# A nanobody against an Ig-like domain of mouse immunoglobulin superfamily DCC subclass member 4

Target sequence: PAISQAPEALSRTRASTARFVCRASGEPRPALHWLHDGIPLRPNGRVKVQGGGGSLVITQIGLQDAGYYQCVAENSAGTACAAAPLA

Starting nanobody: QVQLVESVGGLVQPGDSLRLSCAASGPNVIILSMAWFRQVPGKEREFVSHISLFGGTSYADSVEGRFTISRDSAKRTVYLQMNTLAPEDTAAYYCAAEWTNINGRKEGGGYDSWGQGTLVTVSS

Structure prediction before any mutation:
Amino acid sequence: PAISQAPEALSRTRASTARFVCRASGEPRPALHWLHDGIPLRPNGRVKVQGGGGSLVITQIGLQDAGYYQCVAENSAGTACAAAPLA
Amino acid sequence: QVQLVESVGGLVQPGDSLRLSCAASGPNVIILSMAWFRQVPGKEREFVSHISLFGGTSYADSVEGRFTISRDSAKRTVYLQMNTLAPEDTAAYYCAAEWTNINGRKEGGGYDSWGQGTLVTVSS
């Protein structure tokens, strides 16, 4: 698989909203997953994955949300990964 | 960079079970997948099993049904449970990892780090 649109670096103030977008291509069509600083992301009331896995929305941003977010695309042919920071 | 350390293997009898482990270490990295390969002296290294970050597994035909790969992401450790061992399973077993830096980008296949190998001998 390949990351056809990598997430972009974002800078946000406290209590605002951030959205990361990631797209991938490949055969078979890859599944998308999100990590925060290398740890699988757990959706909750503030952190939601949308768009079939390709959109990550974080609301009410606090200091704990800073760091690197990774989009991981995976299928039977392999793995691709791209990262972007939230400052 | 990622360093991989396999558990000590062993000498066992046919029909026995053995569990191997491999721990990955390295700062600020993400282990995307891990795998086991094995090599009999004089032969090419052979794929045994693979596990992805999100739990997908695959096995070589020769071990499917007998070996089980699993991982503990908190410990960054992969395990290979080997049941119903036979003399033809005798080999040096190597773990391998596909990884990237937390802030990095990775595309393309292949394993980035390999363990030094651990010997498993099944008596004949």
């Amino acid at each position: 698989p390949a990351i056809s649109q990598a997430p972009e670096a974002l800078s946000r103030t406290r209590a605002s909203t951030a959205r990361f977008v990631c797209r991938a291509s490949g055969e078979p069509r890859p599944a998308l997953h999100w990590l925060h600083d290398g740890i699988p992301l757990r959706p909750n009331g503030r952190v939601k994955v949308q768009g079939g896995g390709g959109s990550l929305v974080i609301t009410q941003i606090g200091l704990q949300d800073a760091g690197y977010y990774q989009c991981v695309a995976e299928n039977s042919a392999g793995t691709a990964c791209a990262a972007a920071p939230l400052a | 960079q990622v360093q991989l350390v396999e558990s000590v293997g062993g000498l066992v009898q046919p029909g026995d079970s053995l569990r191997l482990s491999c721990a990955a270490s390295g700062p600020n990295v993400i282990i995307l997948s891990m795998a086991w390969f094995r090599q009999v002296p004089g032969k090419e290294r052979e794929f045994v099993s693979h596990i992805s970050l999100f739990g997908g597994t695959s096995y070589a035909d020769s071990v499917e049904g007998r070996f089980t790969i699993s991982r503990d992401s908190a410990k960054r450790t992969v395990y290979l449970q080997m049941n119903t061992l036979a003399p033809e399973d005798t080999a040096a077993y190597y773990c391998a990892a596909e990884w990237t830096n937390i802030n990095g980008r990775k595309e393309g296949g292949g394993y980035d780090s390999w363990g030094q190998g651990t010997l498993v001998t099944v008596s004949s």

The site lay mainly on the target's strands. Leu35, Val72 and Cys81 formed a nonpolar patch, bordered by His33, Tyr68 and Gln70. Beside it, Glu74 led into a turn at Ser76 and Ala77, followed by a strand running from Gly78 to Ala83. The nanobody's CDR1 and CDR2 covered the patch, while CDR3 reached Tyr68, the backbone of Cys81 and the target's N-terminal strand.

All structures and binding differences described here were calculated by a computer model, and none was measured. Residues are numbered sequentially along each chain, without an antibody numbering scheme. Every change was made in the nanobody, on the running best, which was initially the starting design.

## CDR2 and its neighbours around Glu74 and Leu35

The first mutant was S52D/G104R. Ser52 in CDR2 had donated a hydrogen bond to target Glu74, and Gly104 in CDR3 had lain lightly against target Cys81, Ala82 and Ala83. The mutant ranked far lower, and the model could not place it reliably. Aspartate would set one negative charge against another, and arginine might crowd the strand, but their effects could not be separated.

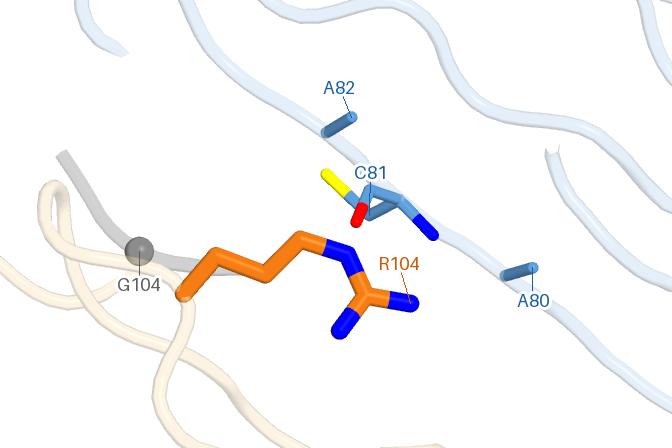
G104R laid onto the earlier pose beside target Ala80, Cys81 and Ala82, with the old side chain gray, the new one orange and target residues blue, as in all close-ups. Here and below, any dashes link polar atoms that lie close in one sampled model; the discussion ignores those that don't recur across predictions.

F54T/I102Y changed Phe54 in CDR2, which had rested on target His33, Leu35 and Val72, and Ile102 in CDR3, whose backbone had hydrogen-bonded to target Gln70. It was predicted to bind worse. No dependable pose emerged. Threonine probably covered too little of the patch, although the bulkier residue at 102 may have contributed.

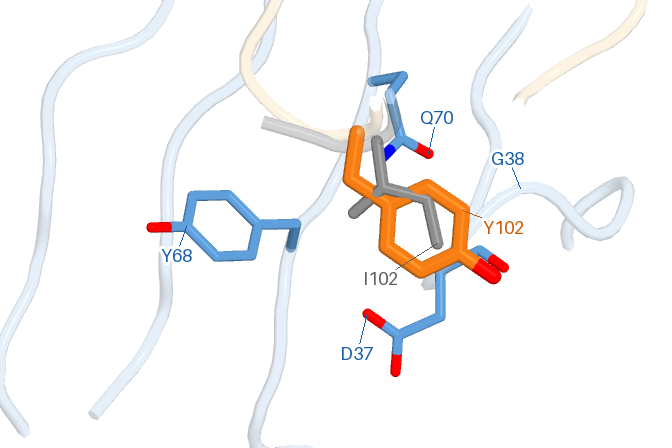
I102Y laid onto the earlier pose near target Asp37, Gly38, Tyr68 and Gln70.

In L53Y/G108L, the replaced residues were Leu53 in CDR2, which had lain against target Leu35, and Gly108 in CDR3, which had grazed target Thr79. The ranking was essentially unchanged, and the starting design was retained. Tyr53 covered target His33, Leu35 and Val72, hydrogen-bonded to His33 and reached Glu74 through its backbone, while Leu108 found no lasting contact. The nanobody's Phe54 left Leu35 and Val72 for target Ala31 and Leu32, adding a backbone bond to Glu74. One ring seemed to have taken over the other's place, with no net gain.

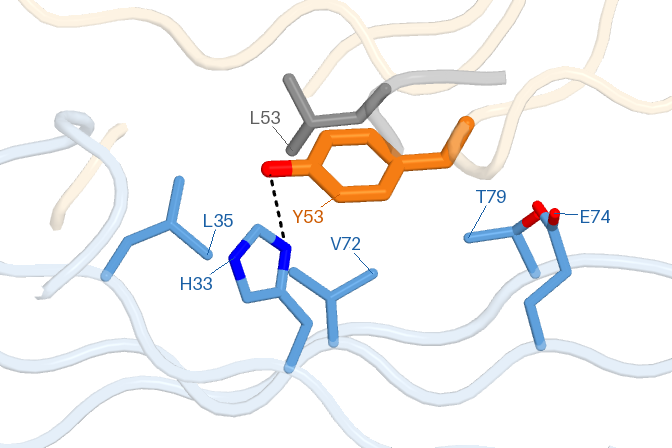
L53Y with target His33, Leu35, Val72, Glu74 and Thr79.

S52E altered only the serine that had bonded to target Glu74. Predicted binding was much worse, and the complex had no well-defined arrangement. Glutamate at this position was therefore enough to lower the rank, plausibly because it removed a hydrogen-bond donor and brought two carboxylates together.

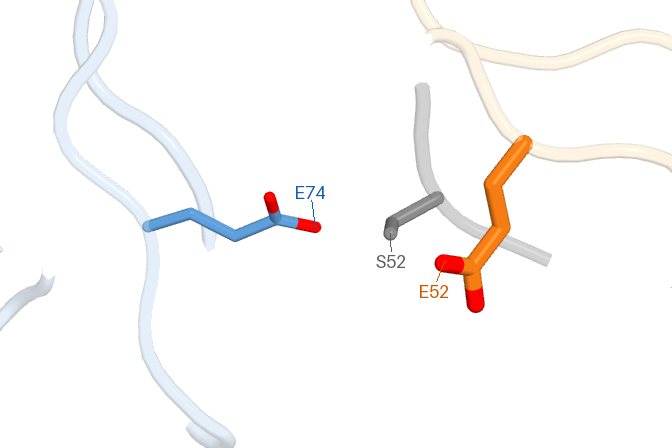
S52E beside target Glu74.

F54D put a short acidic side chain in place of the ring that had covered target His33, Leu35 and Val72. This mutant ranked lower and could not be positioned with confidence. Aspartate would lose the ring's nonpolar contact and be costly to bury, particularly near target Glu74.

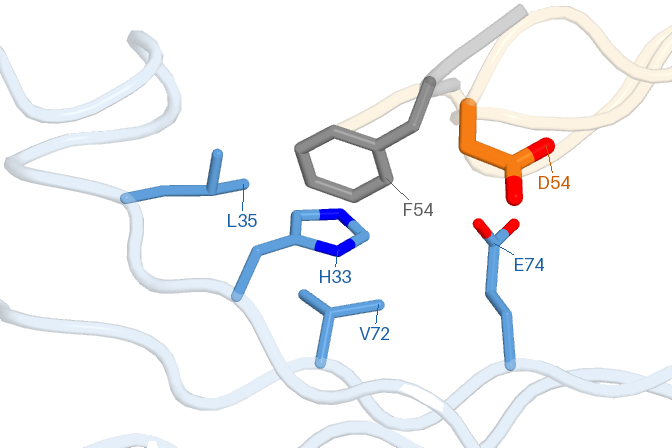
F54D with target His33, Leu35, Val72 and Glu74.

F54Y/G104I added a hydroxyl to that same ring and a branched side chain at the glycine bordering target Cys81 to Ala83. The pair was predicted to bind much worse, with no trustworthy pose. The hydroxyl may have lacked a partner, or isoleucine may have strained CDR3, since glycine allows backbone angles that branched residues disfavor. The result did not establish that tyrosine alone was harmful.

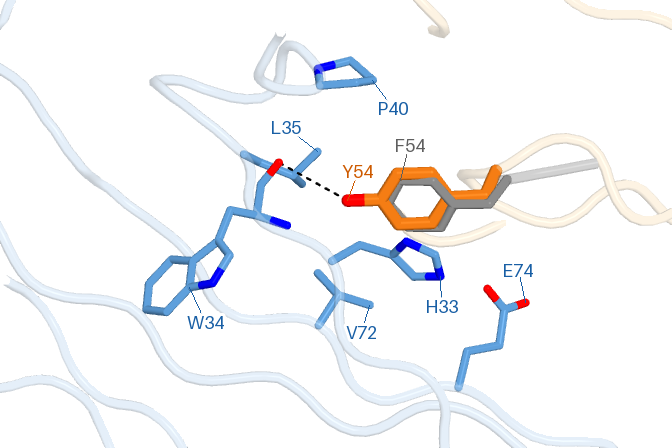
F54Y among target His33, Trp34, Leu35, Pro40, Val72 and Glu74.

S52R/E98T replaced the serine bonded to target Glu74, together with Glu98 in CDR3, which had only brushed target Thr79. It ranked below the starting design, and its placement was uncertain. Arginine could in principle pair with Glu74, but may have been too long for the space. An effect of Thr98 could not be excluded.

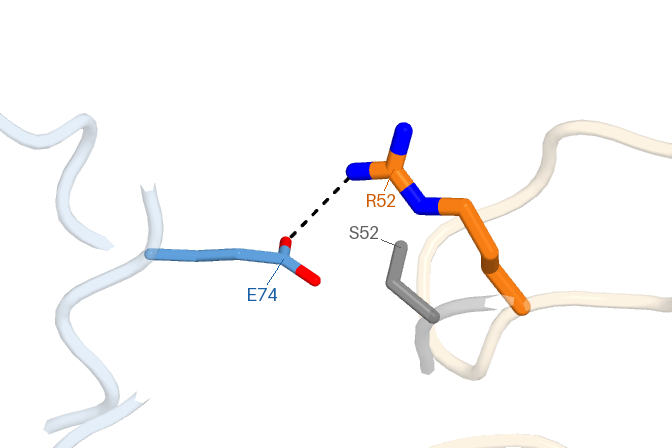
S52R beside target Glu74.

## CDR3 at Tyr68 and the Thr79 to Ala83 strand

N103S shortened a CDR3 residue that had leaned on target Tyr68. The mutant was predicted to bind much better and became the running best. Ser103 kept the Tyr68 contact. Elsewhere, the nanobody's Glu98 settled against target Thr79 and hydrogen-bonded to its backbone, while Arg105 lost contact with target Ala82. The smaller side chain may have let the loop seat more comfortably, though these modest shifts did not fully explain so large a gain.

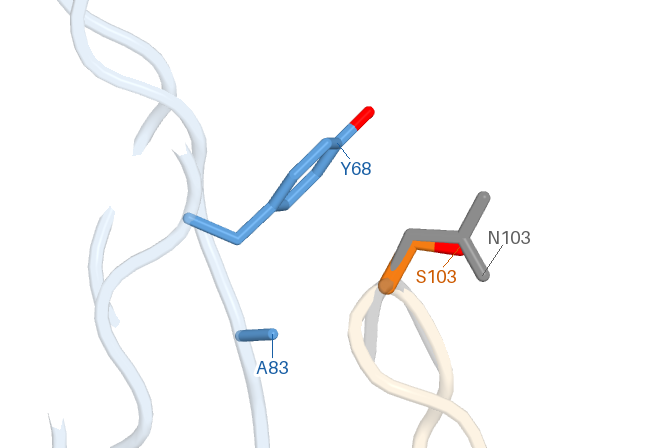
N103S with target Tyr68 and Ala83.

On the N103S background, S33L/L53R changed Ser33 in CDR1, which had scarcely reached target Thr79, and Leu53, which had touched target Leu35. The rank fell sharply. Leu33 lay against target Gly78 and Thr79, and Arg53 kept the Leu35 contact while bonding to the backbone of target Gly38. Other contacts formed with target Asp37, Ser76 and Ala82, but the nanobody's Ile30 lost target Gln70. Added bulk at 33 or a charge beside the nonpolar patch may have outweighed the new contacts.

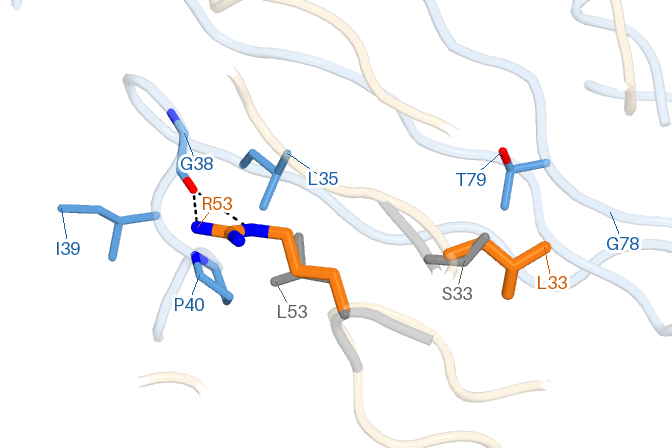
L53R and S33L with target Leu35, Gly38, Ile39, Pro40, Gly78 and Thr79.

S52H/K106M replaced Ser52, the partner of target Glu74, and Lys106 in CDR3, which had paired backbone to backbone with target Cys81. It too ranked far below the running best. His52 contacted target Glu74 and Gly78 and hydrogen-bonded to Thr79, while Met106 preserved the backbone pairing and also touched Thr79. The nanobody's Arg105 and Glu107 gained contacts at target Ala82 and the N-terminal strand, but Glu98 lost Thr79 and Ile102 lost Tyr68. Crowding around Thr79 might have shifted CDR3, although neither change was tested alone.

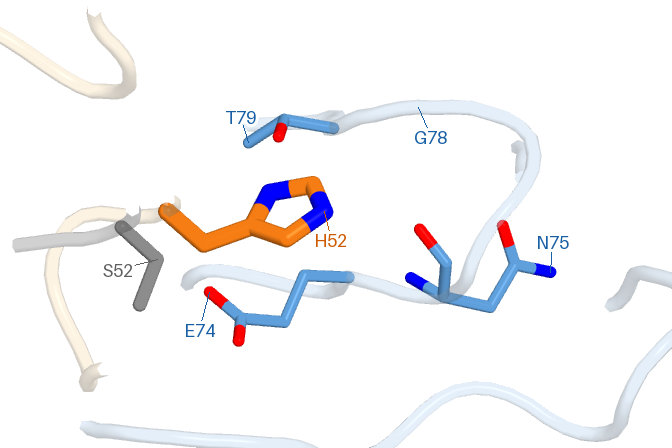
S52H with target Glu74, Asn75, Gly78 and Thr79.

K106G removed the side chain from the residue whose backbone had bonded to target Cys81. Much worse binding was predicted, and the model settled on no reliable pose. Glycine can make the same backbone bond, but its flexibility probably made the required strand-like shape harder to hold. Methionine, by comparison, had kept that bond.

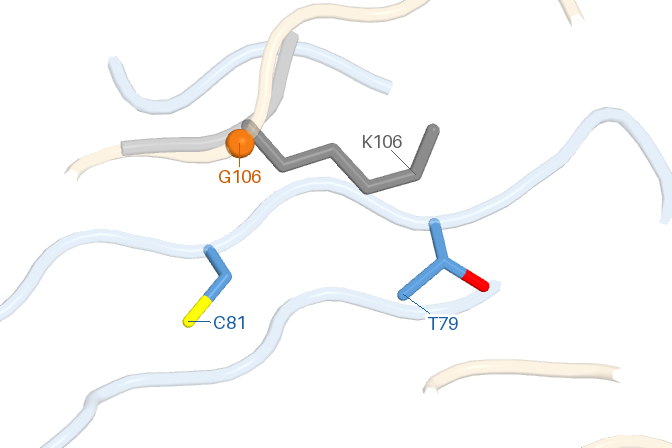
K106G with target Thr79 and Cys81.

I30F/R105V changed Ile30 in CDR1, which had fitted against target Leu35, Gly38 and Gln70, and Arg105 in CDR3, which had hydrogen-bonded to the backbone of target Ile3. The mutant ranked far lower and lacked a credible pose. Phenylalanine may have been too large for the isoleucine's space, and valine offered no side-chain hydrogen bond. Either could have been responsible.

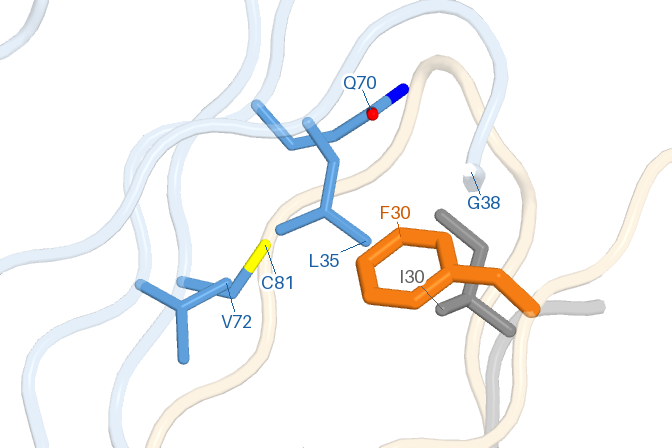
I30F with target Leu35, Gly38, Gln70, Val72 and Cys81.

## The Ser76 turn and the CDR3 flank

S52L/G56T changed two CDR2 residues: Ser52, bonded to target Glu74, and Gly56, which had made no persistent contact. This mutant ranked higher and became the running best, carrying N103S with it. Leu52 rested on target Glu74 and Gly78, and Thr56 lightly touched target Glu74, Asn75 and Ser76. The nanobody's His50 now bonded to the backbone of Ser76, the Leu53 backbone bonded to Glu74, and Leu32 gained contact with target Cys81, while Glu98 let go of Thr79. The serine's hydrogen bond was thus dispensable in this setting. An uncharged, aliphatic side chain may have fitted this surface better than the charged residues or histidine had, but the credit could not be divided between Leu52 and Thr56.

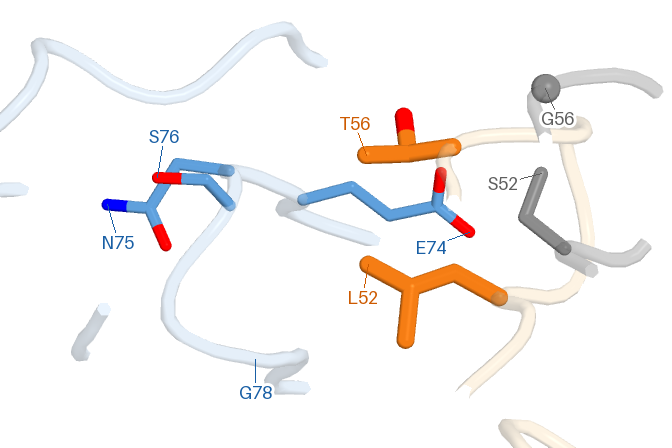
S52L and G56T with target Glu74, Asn75, Ser76 and Gly78.

On this new background, G104Y placed a ring at the glycine that had skirted target Cys81, Ala82 and Ala83. It was predicted to bind worse. Tyr104 made only glancing contact with Cys81 and Ala83, and the nanobody's Ile102 lost target Tyr68. In line with the arginine and isoleucine mutants, this suggested that a large side chain here disturbed the loop and offered little in return.

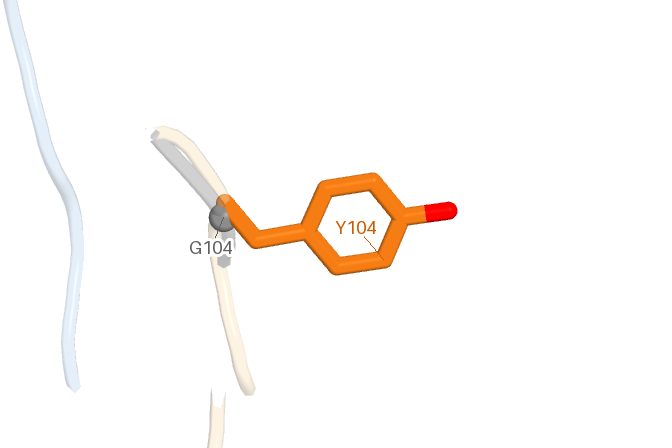
G104Y, with no target residue near enough to be drawn.

S58K/E98R replaced Ser58 in CDR2, which had hydrogen-bonded to the backbone of target Ser76, and Glu98, by then only marginally in contact with target Thr79. The mutant ranked lower. Lys58 had no stable partner, whereas Arg98 bonded to both the backbone and side chain of Thr79. The nanobody's Leu52 and Leu53 gained contact with target Thr79 and Val72, respectively, but Leu32 lost both, and His50 lost its bond to Ser76. The new hydrogen bonds apparently did not make up for the loosening at the turn and the patch.

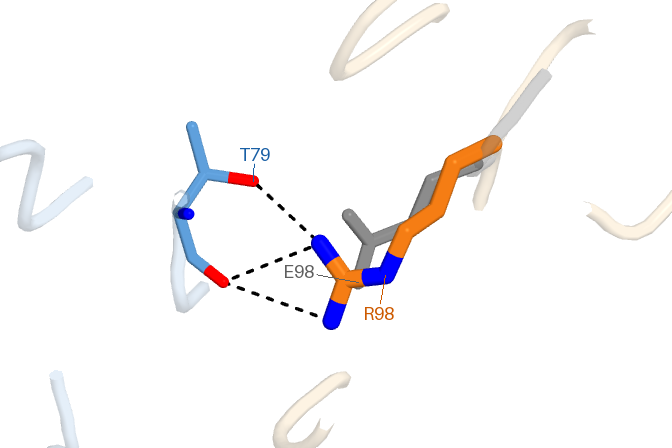
E98R beside target Thr79.

S58K/T100V combined the same replacement of the Ser76-bonded serine with a change at Thr100 in CDR3, which now just reached target Cys81. Its rank was comparable to that of the running best, which was kept. Val100 lay more firmly on Cys81, while Lys58 only brushed Ser76. The nanobody's His50 again lost its Ser76 bond, and Ile102 lost target Tyr68. Better nonpolar contact may have offset these losses, or Ser58 may have contributed little.

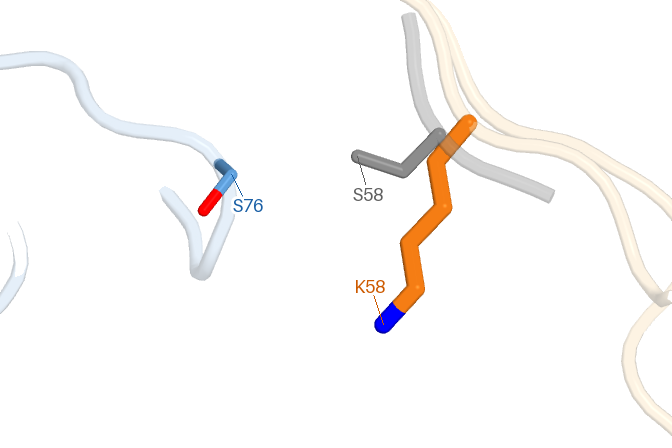
S58K beside target Ser76.

E98R/R105N changed Glu98, at the fringe of target Thr79, and Arg105, which had bonded to the backbone of target Ile3 and lain against Ile3 and Ala82. Predicted binding was about the same, and the mutant was not adopted. Arg98 again bonded to Thr79, while Asn105 touched Ala82 and bonded to the backbone of target Ala83. The backbones of the nanobody's Asn101 and Gly104 bonded to target Gln70 as Ile30 moved off it, and Leu52 reached Thr79. One set of contacts appeared to have been traded for another of similar value.

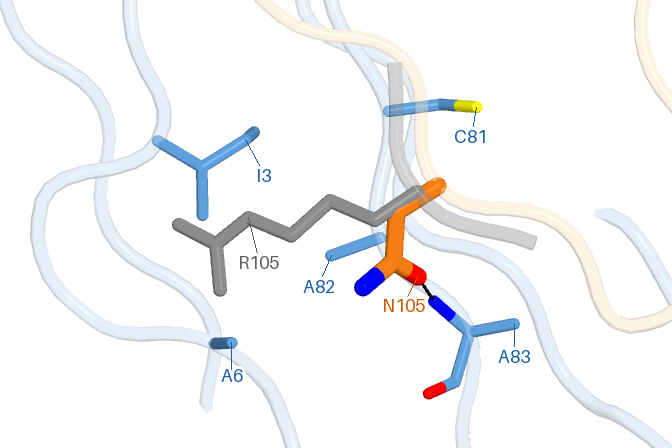
R105N with target Ile3, Ala6, Cys81, Ala82 and Ala83.

## The resulting interface

The best design overall was S52L/G56T/N103S. It ranked far higher than the starting nanobody, and its predicted interface was of moderate confidence.

Final nanobody: QVQLVESVGGLVQPGDSLRLSCAASGPNVIILSMAWFRQVPGKEREFVSHILLFGTTSYADSVEGRFTISRDSAKRTVYLQMNTLAPEDTAAYYCAAEWTNISGRKEGGGYDSWGQGTLVTVSS

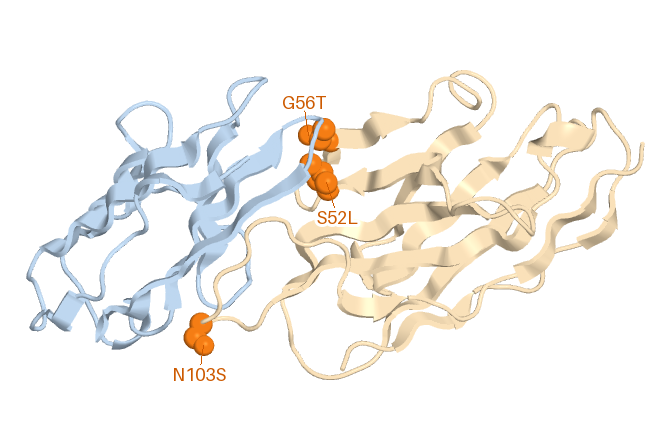
The whole final complex, with the target pale blue, the nanobody pale orange and the side chains that differ from the start shown as orange spheres.

The predictions favored nonpolar cover for target Leu35, Val72 and Cys81, supplied by the nanobody's Ile30, Leu32, Leu53 and Phe54. Phenylalanine was the preferred residue at 54, where aspartate ranked lower on its own, and tyrosine at 53 was tolerated without benefit. At target Glu74 and the Ser76 turn, they favored Leu52 together with Thr56, supported by hydrogen bonds from His50, Ser58 and the CDR2 backbone. Every mutant with a charged residue or histidine at 52 ranked lower, with the clearest evidence against glutamate.

In CDR3, the predictions favored a small serine at 103 against target Tyr68, glycine at 104, and backbone bonds from Ile102 to target Gln70 and from Lys106 to target Cys81. Position 105 appeared to suit a polar side chain able to reach the target's backbone. The changes to avoid were bulk at 104 and glycine at 106, and extra contacts around target Thr79 gave no assurance of better predicted binding.